Redesigning a minibinder for a Bacteroidota response regulator

A phenylalanine stands on a helix at the site explored here, an aromatic ring among smaller greasy side chains. It belongs to a Bacteroidota response regulator containing a CheY-like receiver domain and an AraC-type DNA-binding domain, though the sequence used may cover only one domain. Nothing was tested at the bench, and every structure and binding outcome was a model's prediction.

The target: MTSIKSLCIIDDDPIYTFGVKKIIEMGNFDVNAMFYQNGQEAYEGLASKIDNGDPLPDMILLDINMPIWNGWKFLDEFLKIEPATNIIIYIISSSIDPNDTKKAKEYSVIKNFIVKPISIEKVKELLEENT

The starting 94-residue minibinder: SDDDEDDNERERRRLERLLRPIKRILQRLIERMERKEDLSERTLKIFEKYLRIVYALKRALASGKPSFDDFEDVLSDDDIRELKKYLKKAKKDD

Predicted complex (target, then binder):
């Protein structure tokens, strides 16, 4: 039994997000996935869910380097409207930058860092760790 | 020094030119998976391999010292040979 039924991917790279879609399909993971292409779009979509009383995702895979709003900006704004969130948040990055990992430790909601790209094995790992 | 920075910029441009043909390979794989029931595990693993190469290139381009050696653990000799072919071709297509 898994407790993760809803996964949110916030990432501007369409090739990467296509890959995540196929991993979920072929891995037969019992999750619903939602996708946002930048931090502002994600903020607006999630804020709308809060306003409507709609369910929020169980887990967010949050890219840092995005146009319009980067991942840090998204996180700061989202925590203003959902400060006690139970959502499990992973930061996704093309590299492990010590400044980013140090900054991530300032956010209690961030579970860990993941280096892009994510594989089918990694998705399985993330779902299993949080059950 | 200026010489070290010129070498880094030259290598950065070389890696950038390699990125284009690999993205084209990924796009063709995407098109195959979308149009056909070519959703085999083999095709997904090939896609994952080239996606790893793209992100390794992006990491190298973001560093202060870009190097082709960063791909040593990810690439077979055949892969390196093919990438060098694309590097020569990308130089002509630019």
């Amino acid at each position: 039994m898994t407790s993760i039924k809803s996964l949110c991917i916030i990432d501007d790279d369409p090739i990467y997000t296509f890959g995540v879609k196929k991993i979920i399909e072929m891995g037969n993971f019992d999750v619903n996935a939602m996708f946002y292409q930048n931090g502002q779009e994600a903020y607006e979509g999630l804020a709308s869910k809060i306003d409507n009383g709609d369910p929020l995702p169980d887990m967010i895979l949050l890219d840092i380097n995005m146009p319009i709003w980067n991942g840090w900006k998204f996180l700061d704004e989202f925590l203003k409207i959902e400060p006690a969130t139970n959502i499990i948040i992973y930061i996704i990055s093309s590299s492990i930058d010590p400044n980013d990992t140090k900054k991530a430790k300032e956010y209690s909601v961030i579970k860990n860092f993941i280096v892009k790209p994510i594989s089918i094995e990694k998705v399985k790992e993330l779902l299993e760790e949080n059950t | 020094s200026d010489d070290d920075e010129d070498d880094n910029e030259r290598e950065r441009r070389r890696l950038e030119r390699l990125l284009r043909p690999i993205k084209r390979i990924l796009q063709r794989l995407i098109e195959r998976m979308e149009r056909k029931e070519d959703l085999s595990e083999r095709t997904l693993k090939i896609f994952e391999k080239y996606l790893r190469i793209v992100y390794a290139l992006k990491r190298a381009l973001a560093s202060g010292k870009p190097s082709f050696d960063d791909f040593e653990d990810v690439l077979s000799d055949d892969d390196i040979r093919e990438l060098k072919k694309y590097l020569k071709k990308a130089k002509k297509d630019d």

The binder's first helix lay against target Ile15 and Phe18, while its second ran from target Met26 past Pro117 to Asp13 and Ser94. In each round, a script made changes to the best design so far, called the reference.

Round 1. With p.Leu26Ile/p.Leu44Ile/p.Leu51Gln/p.Lys58Arg, the binder was predicted to perform like the reference, which stayed in place. Binder Ile26 still touched target Ile15, and Ile44 reached target Lys22 as well as Met26. Binder Gln51 gave up target Tyr16 but hydrogen-bonded to the Ile15 backbone. Binder Arg58 preserved the positive charge and the salt bridge to target Asp13, while Tyr55 lost its hydrogen bond to target Lys116. These small trades may have cancelled out.

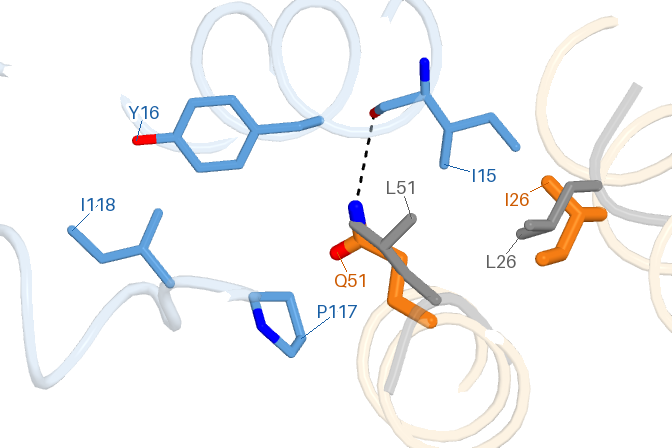
Binder changes p.Leu51Gln and p.Leu26Ile near target Ile15, Tyr16 and Pro117, with old side chains gray, new ones orange and target residues blue, as in all close-ups. Dashes in these pictures mark polar contacts in a single prediction; the description keeps to bonds found in a majority of the models.

Round 2. The binder bearing p.Leu39Val/p.Phe47Val/p.Glu48Arg fell far short of the reference in predicted binding. It had no reliable docked position, so only the old contacts offered clues. Binder Phe47 had lain on target Phe18 and Gly19. Glycine leaves room on a helix surface that a broad ring can fill and valine probably cannot, although the other changes could also have contributed.

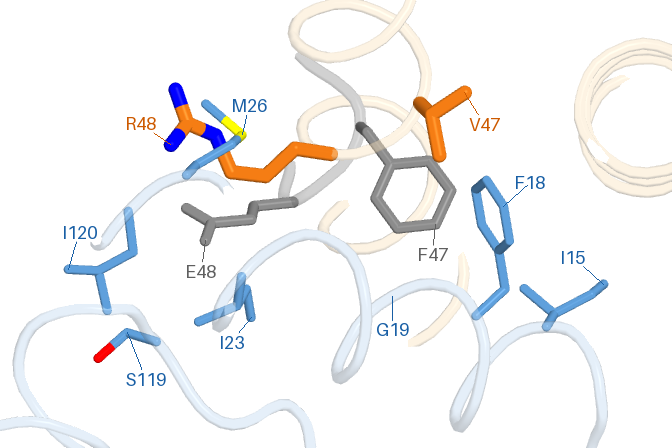
Binder changes p.Glu48Arg and p.Phe47Val, with target Phe18, Gly19, Ser119 and Ile120.

Round 3. Under p.Lys45Met/p.Arg59Gly, the modelled interaction was plainly undermined. Binder Lys45 had formed a salt bridge with target Glu121, and Arg59 had rested on target Ser94 and Ser95, hydrogen-bonding to the Ser94 backbone. Neither replacement held a steady contact. Glycine also tends to loosen helices, a possible further cost.

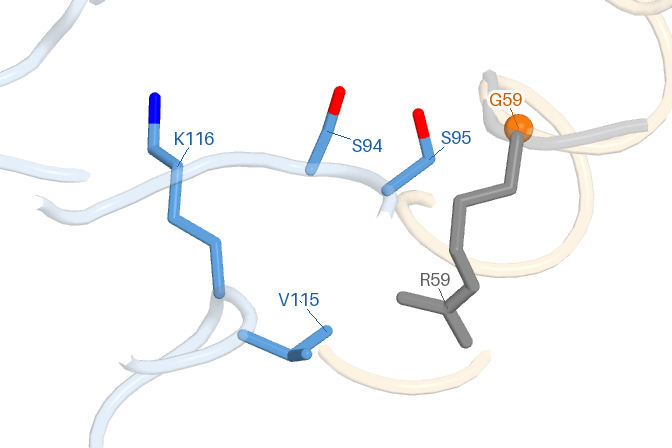
Binder change p.Arg59Gly beside target Ser94, Ser95, Val115 and Lys116.

Round 4. The changes p.Pro21Leu/p.Ile30Met/p.Tyr55Phe/p.Lys85Arg had no net effect on computed binding and were not kept. Without a hydroxyl, binder Phe55 lost the hydrogen bonds to target Asp13 and Lys116, yet its ring still lay against Lys116 and Pro117 and also met Tyr16. Binder Met30 retained target Phe18 but let go of Ile15. Binder positions 21 and 85 had no lasting target contact before or after.

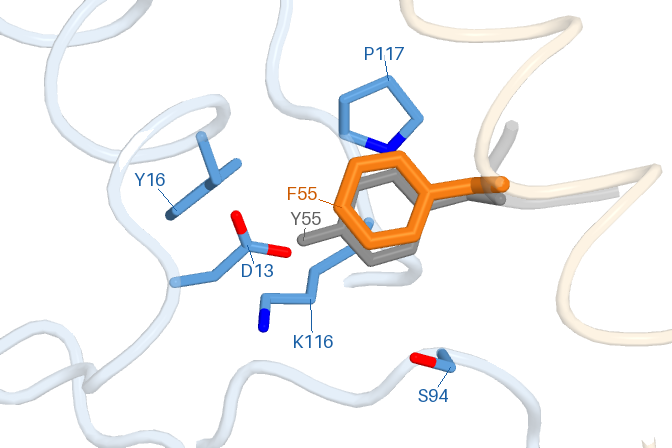
Binder change p.Tyr55Phe among target Asp13, Tyr16, Lys116 and Pro117.

Round 5. The p.Pro21Leu/p.Tyr55Phe variant was predicted to be about as good a binder as the reference, and did not replace it. With binder position 21 off the interface, this was a cleaner look at position 55. Its ring again held target Lys116 and Pro117, and binder Glu48 picked up target Ile120. The tyrosine's hydrogen bonds appeared dispensable, perhaps because water could satisfy the same partners.

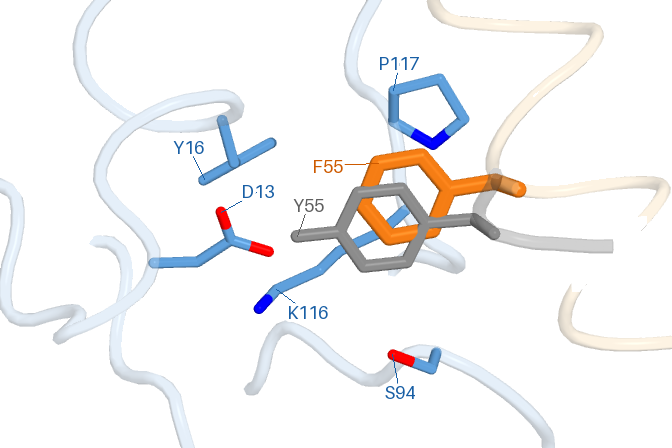
Binder change p.Tyr55Phe, with target Asp13, Ser94, Lys116 and Pro117.

Round 6. Given p.Ile30Leu/p.Glu41Asp/p.Phe47Val/p.Leu51Lys, the binder was expected to underperform the reference by a wide margin. The model could not place it with confidence. Binder Ile30 had covered target Ile15 and Phe18, and Leu51 had covered target Tyr16 and Pro117, while Glu41 only grazed target Met26. Shrinking binder Phe47 and putting a charge at nearby position 51 plausibly spoiled the greasy middle of the interface.

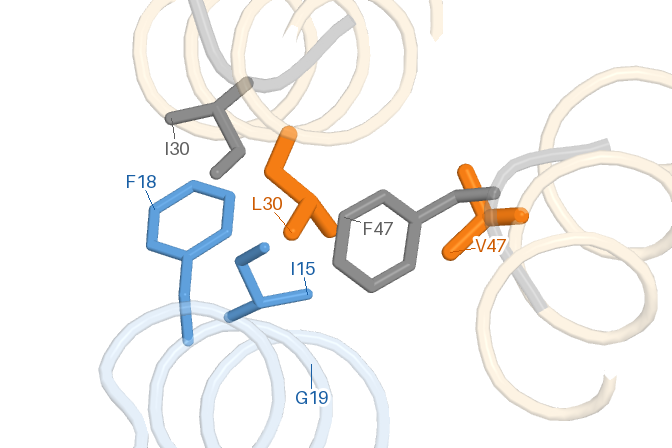
Binder changes p.Ile30Leu and p.Phe47Val facing target Ile15, Phe18 and Gly19.

Round 7. The binder bearing p.Leu26Ala/p.Leu44Gln/p.Phe47Lys did far worse than the reference in the predictions. No trustworthy complex emerged. The original side chains had covered target Ile15, Met26 and the Phe18–Gly19 patch, respectively. Small, polar or charged replacements would bury those surfaces poorly, but the damage could not be divided among them.

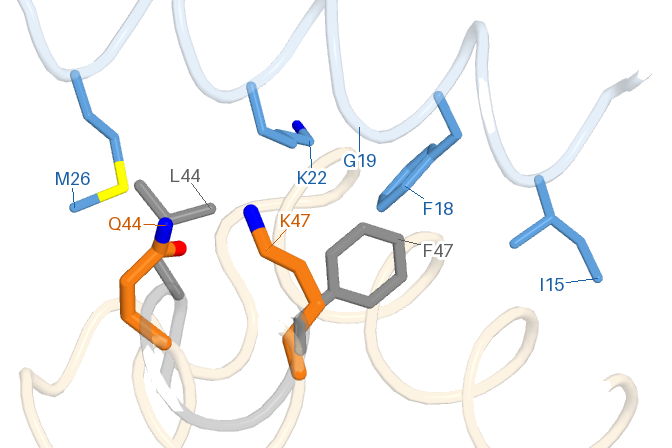
Binder changes p.Leu44Gln and p.Phe47Lys, laid onto the earlier design's pose, with target Phe18, Gly19, Lys22 and Met26.

Round 8. With p.Glu34Leu/p.Glu41Gln, the predicted interaction was essentially undisturbed, and the reference stood. Binder Leu34 leaned on target Phe18 much as the glutamate had. Binder Gln41 turned a glancing contact with target Met26 into a hydrogen bond to its backbone. A bond at the rim, in competition with water, may have been worth little.

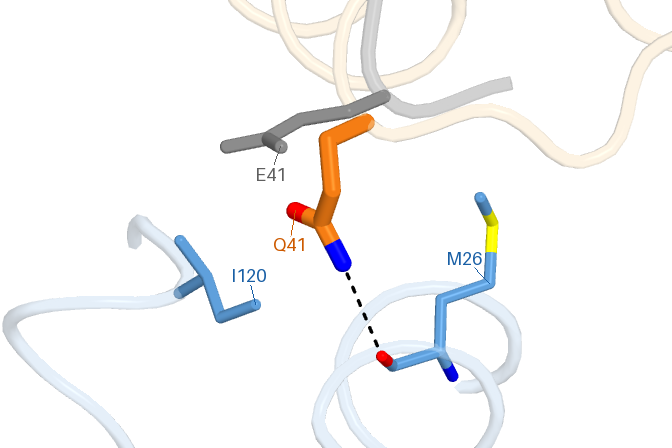
Binder change p.Glu41Gln near target Met26 and Ile120.

Round 9. The binder received p.Leu44Ala/p.Lys58His/p.Arg59His, and computed binding was severely impaired. Its position on the target became uncertain even with binder Phe47 intact. Alanine offered little to cover target Met26. Histidine, shorter and mostly uncharged, was an unlikely substitute in either the salt bridge to target Asp13 or the reach to target Ser94. Both ends of the binder's second helix may have loosened together.

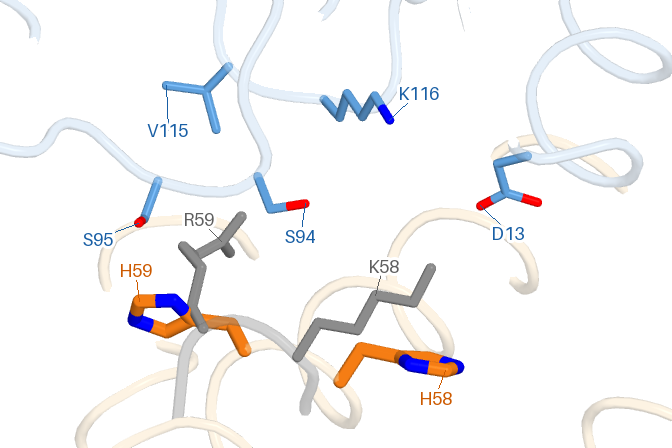
Binder changes p.Arg59His and p.Lys58His near target Asp13, Ser94 and Ser95.

Round 10. The p.Leu44Tyr/p.Phe47Met/p.Arg52Lys/p.Tyr55Lys variant was predicted to be a much worse binder than the reference. It found no convincing fit. Binder Arg52 and Tyr55 had both touched target Pro117, and lysine at 55 would bring a positive charge close to target Lys116. With the ring at binder position 47 also gone, the result said little about tyrosine at 44.

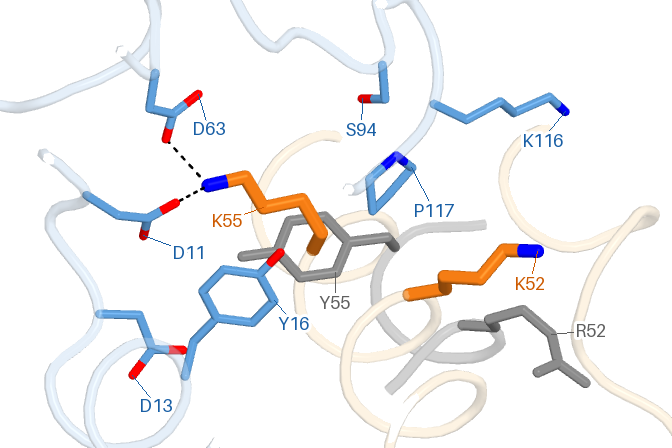
Binder changes p.Tyr55Lys and p.Arg52Lys, with target Asp13, Tyr16, Lys116 and Pro117.

Round 11. Carrying p.Leu39Glu/p.Phe47Gln/p.Arg52Asn/p.Arg59Tyr, the binder badly underperformed the reference in the model. Its placement was unresolved. Binder Leu39 had merely brushed target Met26, so the likelier losses were the ring against target Phe18 and the long arginines reaching target Pro117 and Ser94. Glutamine and asparagine offer little nonpolar surface for such packing.

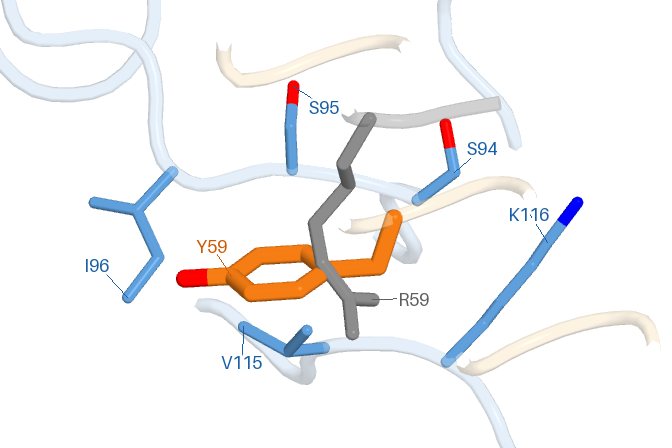
Binder change p.Arg59Tyr beside target Ser94, Ser95 and Val115.

Round 12. The binder bearing p.Leu44Phe/p.Glu48Arg was predicted to outperform the reference, and became the new one. Where leucine had touched only target Met26, binder Phe44 spread across Lys22, Ile23 and Met26. Binder Arg48 only skimmed target Ile120, giving up the glutamate's backbone hydrogen bond but removing a negative charge near target Glu121. Broader packing, relief of repulsion or both could explain the gain. It came despite binder Lys45 losing its salt bridge to target Glu121.

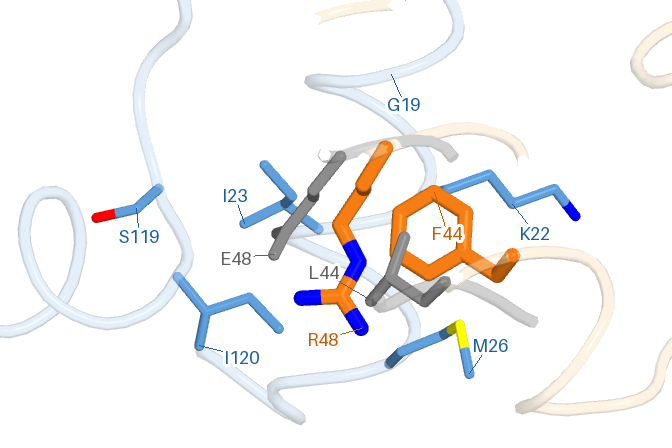
Binder changes p.Leu44Phe and p.Glu48Arg, with target Lys22, Ile23, Met26 and Ile120.

Round 13. Through p.Leu51Glu/p.Val54Tyr/p.Tyr55Phe, the predicted interaction was reinforced, and all three changes were carried forward. Binder Val54 had made no steady contact, but Tyr54 lay against target Asp13 and Ile15 and hydrogen-bonded to Asp13. It thus supplied a hydroxyl for that aspartate just as position 55 lost one. Binder Phe55 kept its ring contacts, and Glu51 held target Pro117 but lost Tyr16. Binder Arg48 now met target Ile23 and bonded to the Ile118 backbone. Tyr54 was an appealing explanation, though it was never tried alone.

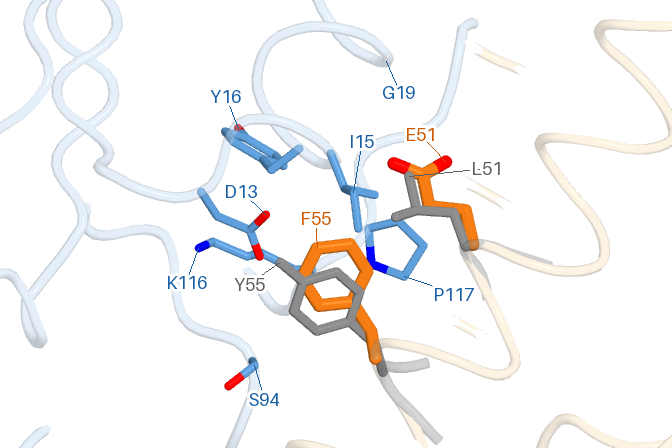
Binder changes p.Tyr55Phe and p.Leu51Glu among target Asp13, Tyr16, Lys116 and Pro117.

Round 14. After p.Phe47Thr/p.Phe55Glu/p.Arg59His, expected binding was heavily impaired. No dependable arrangement remained to inspect. The binder had lost its ring on target Phe18 and Gly19, its ring on target Tyr16, Lys116 and Pro117, and its arginine at target Ser94. Glutamate at 55 might also have been repelled by target Asp13.

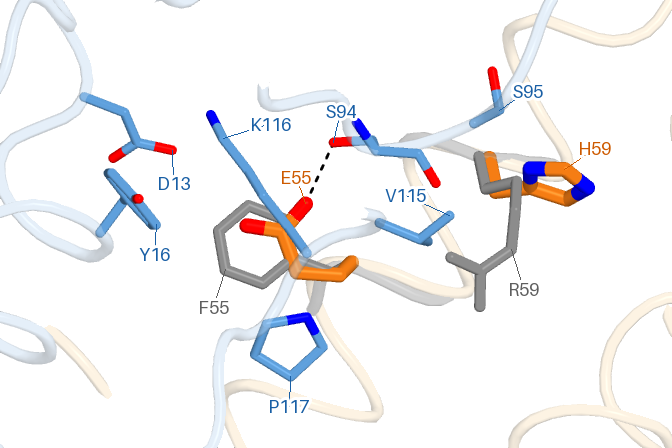
Binder changes p.Phe55Glu and p.Arg59His, with target Asp13, Tyr16, Ser94 and Pro117.

Round 15. The p.Arg48Gln/p.Lys65Asn/p.Lys92Ala variant bound about as well as the reference in the predictions, and was set aside. Binder Gln48 scarcely reached target Ile23 and lost the bond to the Ile118 backbone, while binder positions 65 and 92 stayed off the interface. Arginine's particular contacts therefore seemed optional. If position 48 had helped in round 12, removing the acid may have been what counted.

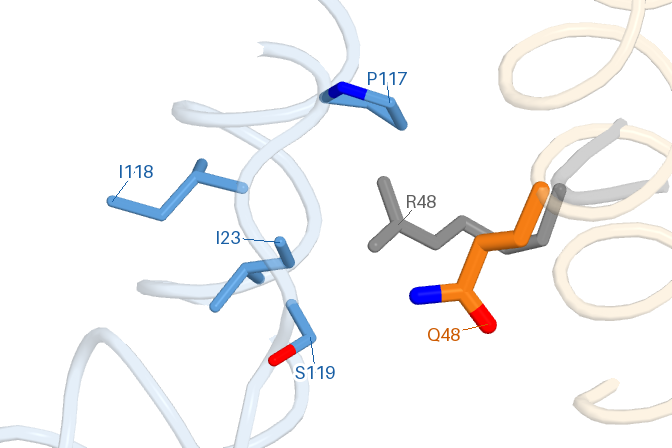
Binder change p.Arg48Gln near target Ile23 and Ile118.

Round 16. With p.Ile30Met/p.Met33Ile/p.Ser40Glu/p.Ala90Tyr, the binder was predicted to outperform the reference and took its place. Binder Met30 held both target Ile15 and Phe18, and Ile33 added target Lys22 to the Phe18 contact. Binder Glu40 lost a faint touch on target Met26, and Tyr90 made no steady contact. A snugger fit around target Phe18 was plausible, but Met30 had been part of a neutral set in round 4, and the contacts only partly explained the gain.

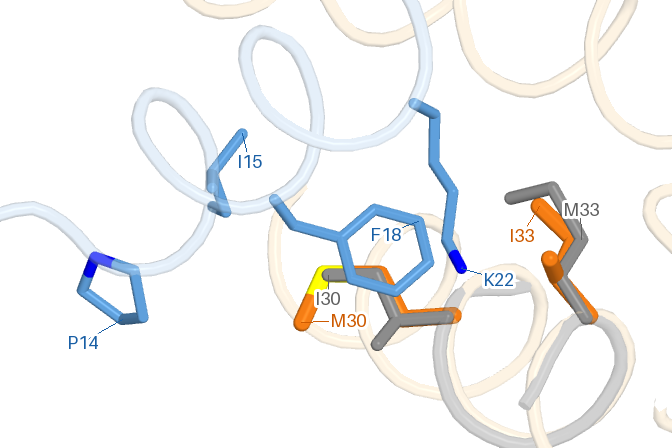
Binder changes p.Ile30Met and p.Met33Ile around target Ile15, Phe18 and Lys22.

Round 17. The binder bearing p.Glu41Gln/p.Glu51Ser/p.Arg59His plainly underperformed the reference in computed binding. Binder Gln41 settled onto target Met26, but the short Ser51 lost target Pro117 and only grazed Ile15. Binder His59 kept target Ser95 and the Ser94 backbone bond, yet lost Val115 and the bond to the Lys116 backbone. Binder Arg48 also released target Ile118. Reduced reach at 51 and 59 was the likely cost.

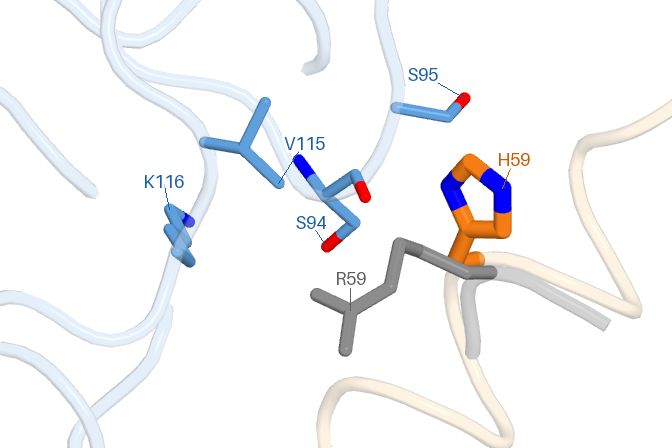
Binder change p.Arg59His beside target Ser94, Ser95, Val115 and Lys116.

The best design came from round 16 and included the changes from rounds 12 and 13. It was predicted to bind far better than the start, with a confidently modelled interface.

Its sequence: SDDDEDDNERERRRLERLLRPIKRILQRLMERIERKEDLEERTFKIFRKYERIYFALKRALASGKPSFDDFEDVLSDDDIRELKKYLKKYKKDD

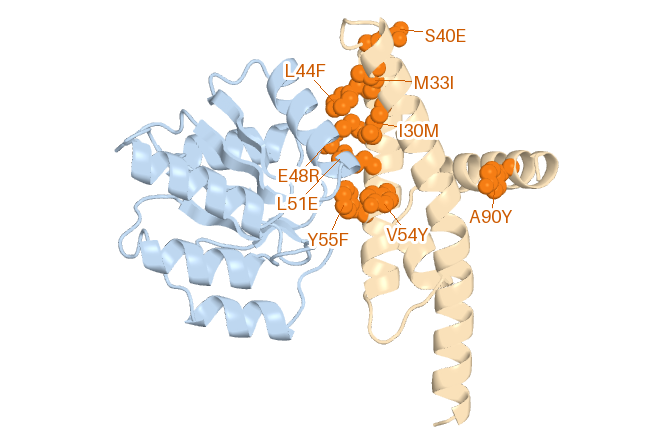
The final complex, with the target pale blue, the binder pale orange and side chains that differ from the start as orange spheres.

For this target, the predictions favored broad nonpolar coverage with polar anchors at one end. Binder Phe47 covered target Phe18 and Gly19, and every variant replacing it fared far worse, though always with other changes present. Greasy side chains at binder positions 26, 30 and 33 covered target Ile15 and Phe18. Position 44 suited a bulky hydrophobe against target Lys22 and Met26, and position 55 an aromatic ring against target Pro117, with the hydroxyl optional.

At the polar end, the favored design set binder Tyr54 and a positive charge at 58 against target Asp13, with Arg59 reaching the target backbone at Ser94 and Lys116. Binder position 48 accepted arginine or glutamine, and 51 accepted leucine, glutamine or glutamate, all long enough to touch target Pro117. The predictions argued against sets of changes that removed the ring at binder position 47, put a charge at 55, made 44 small or polar, or replaced Arg59.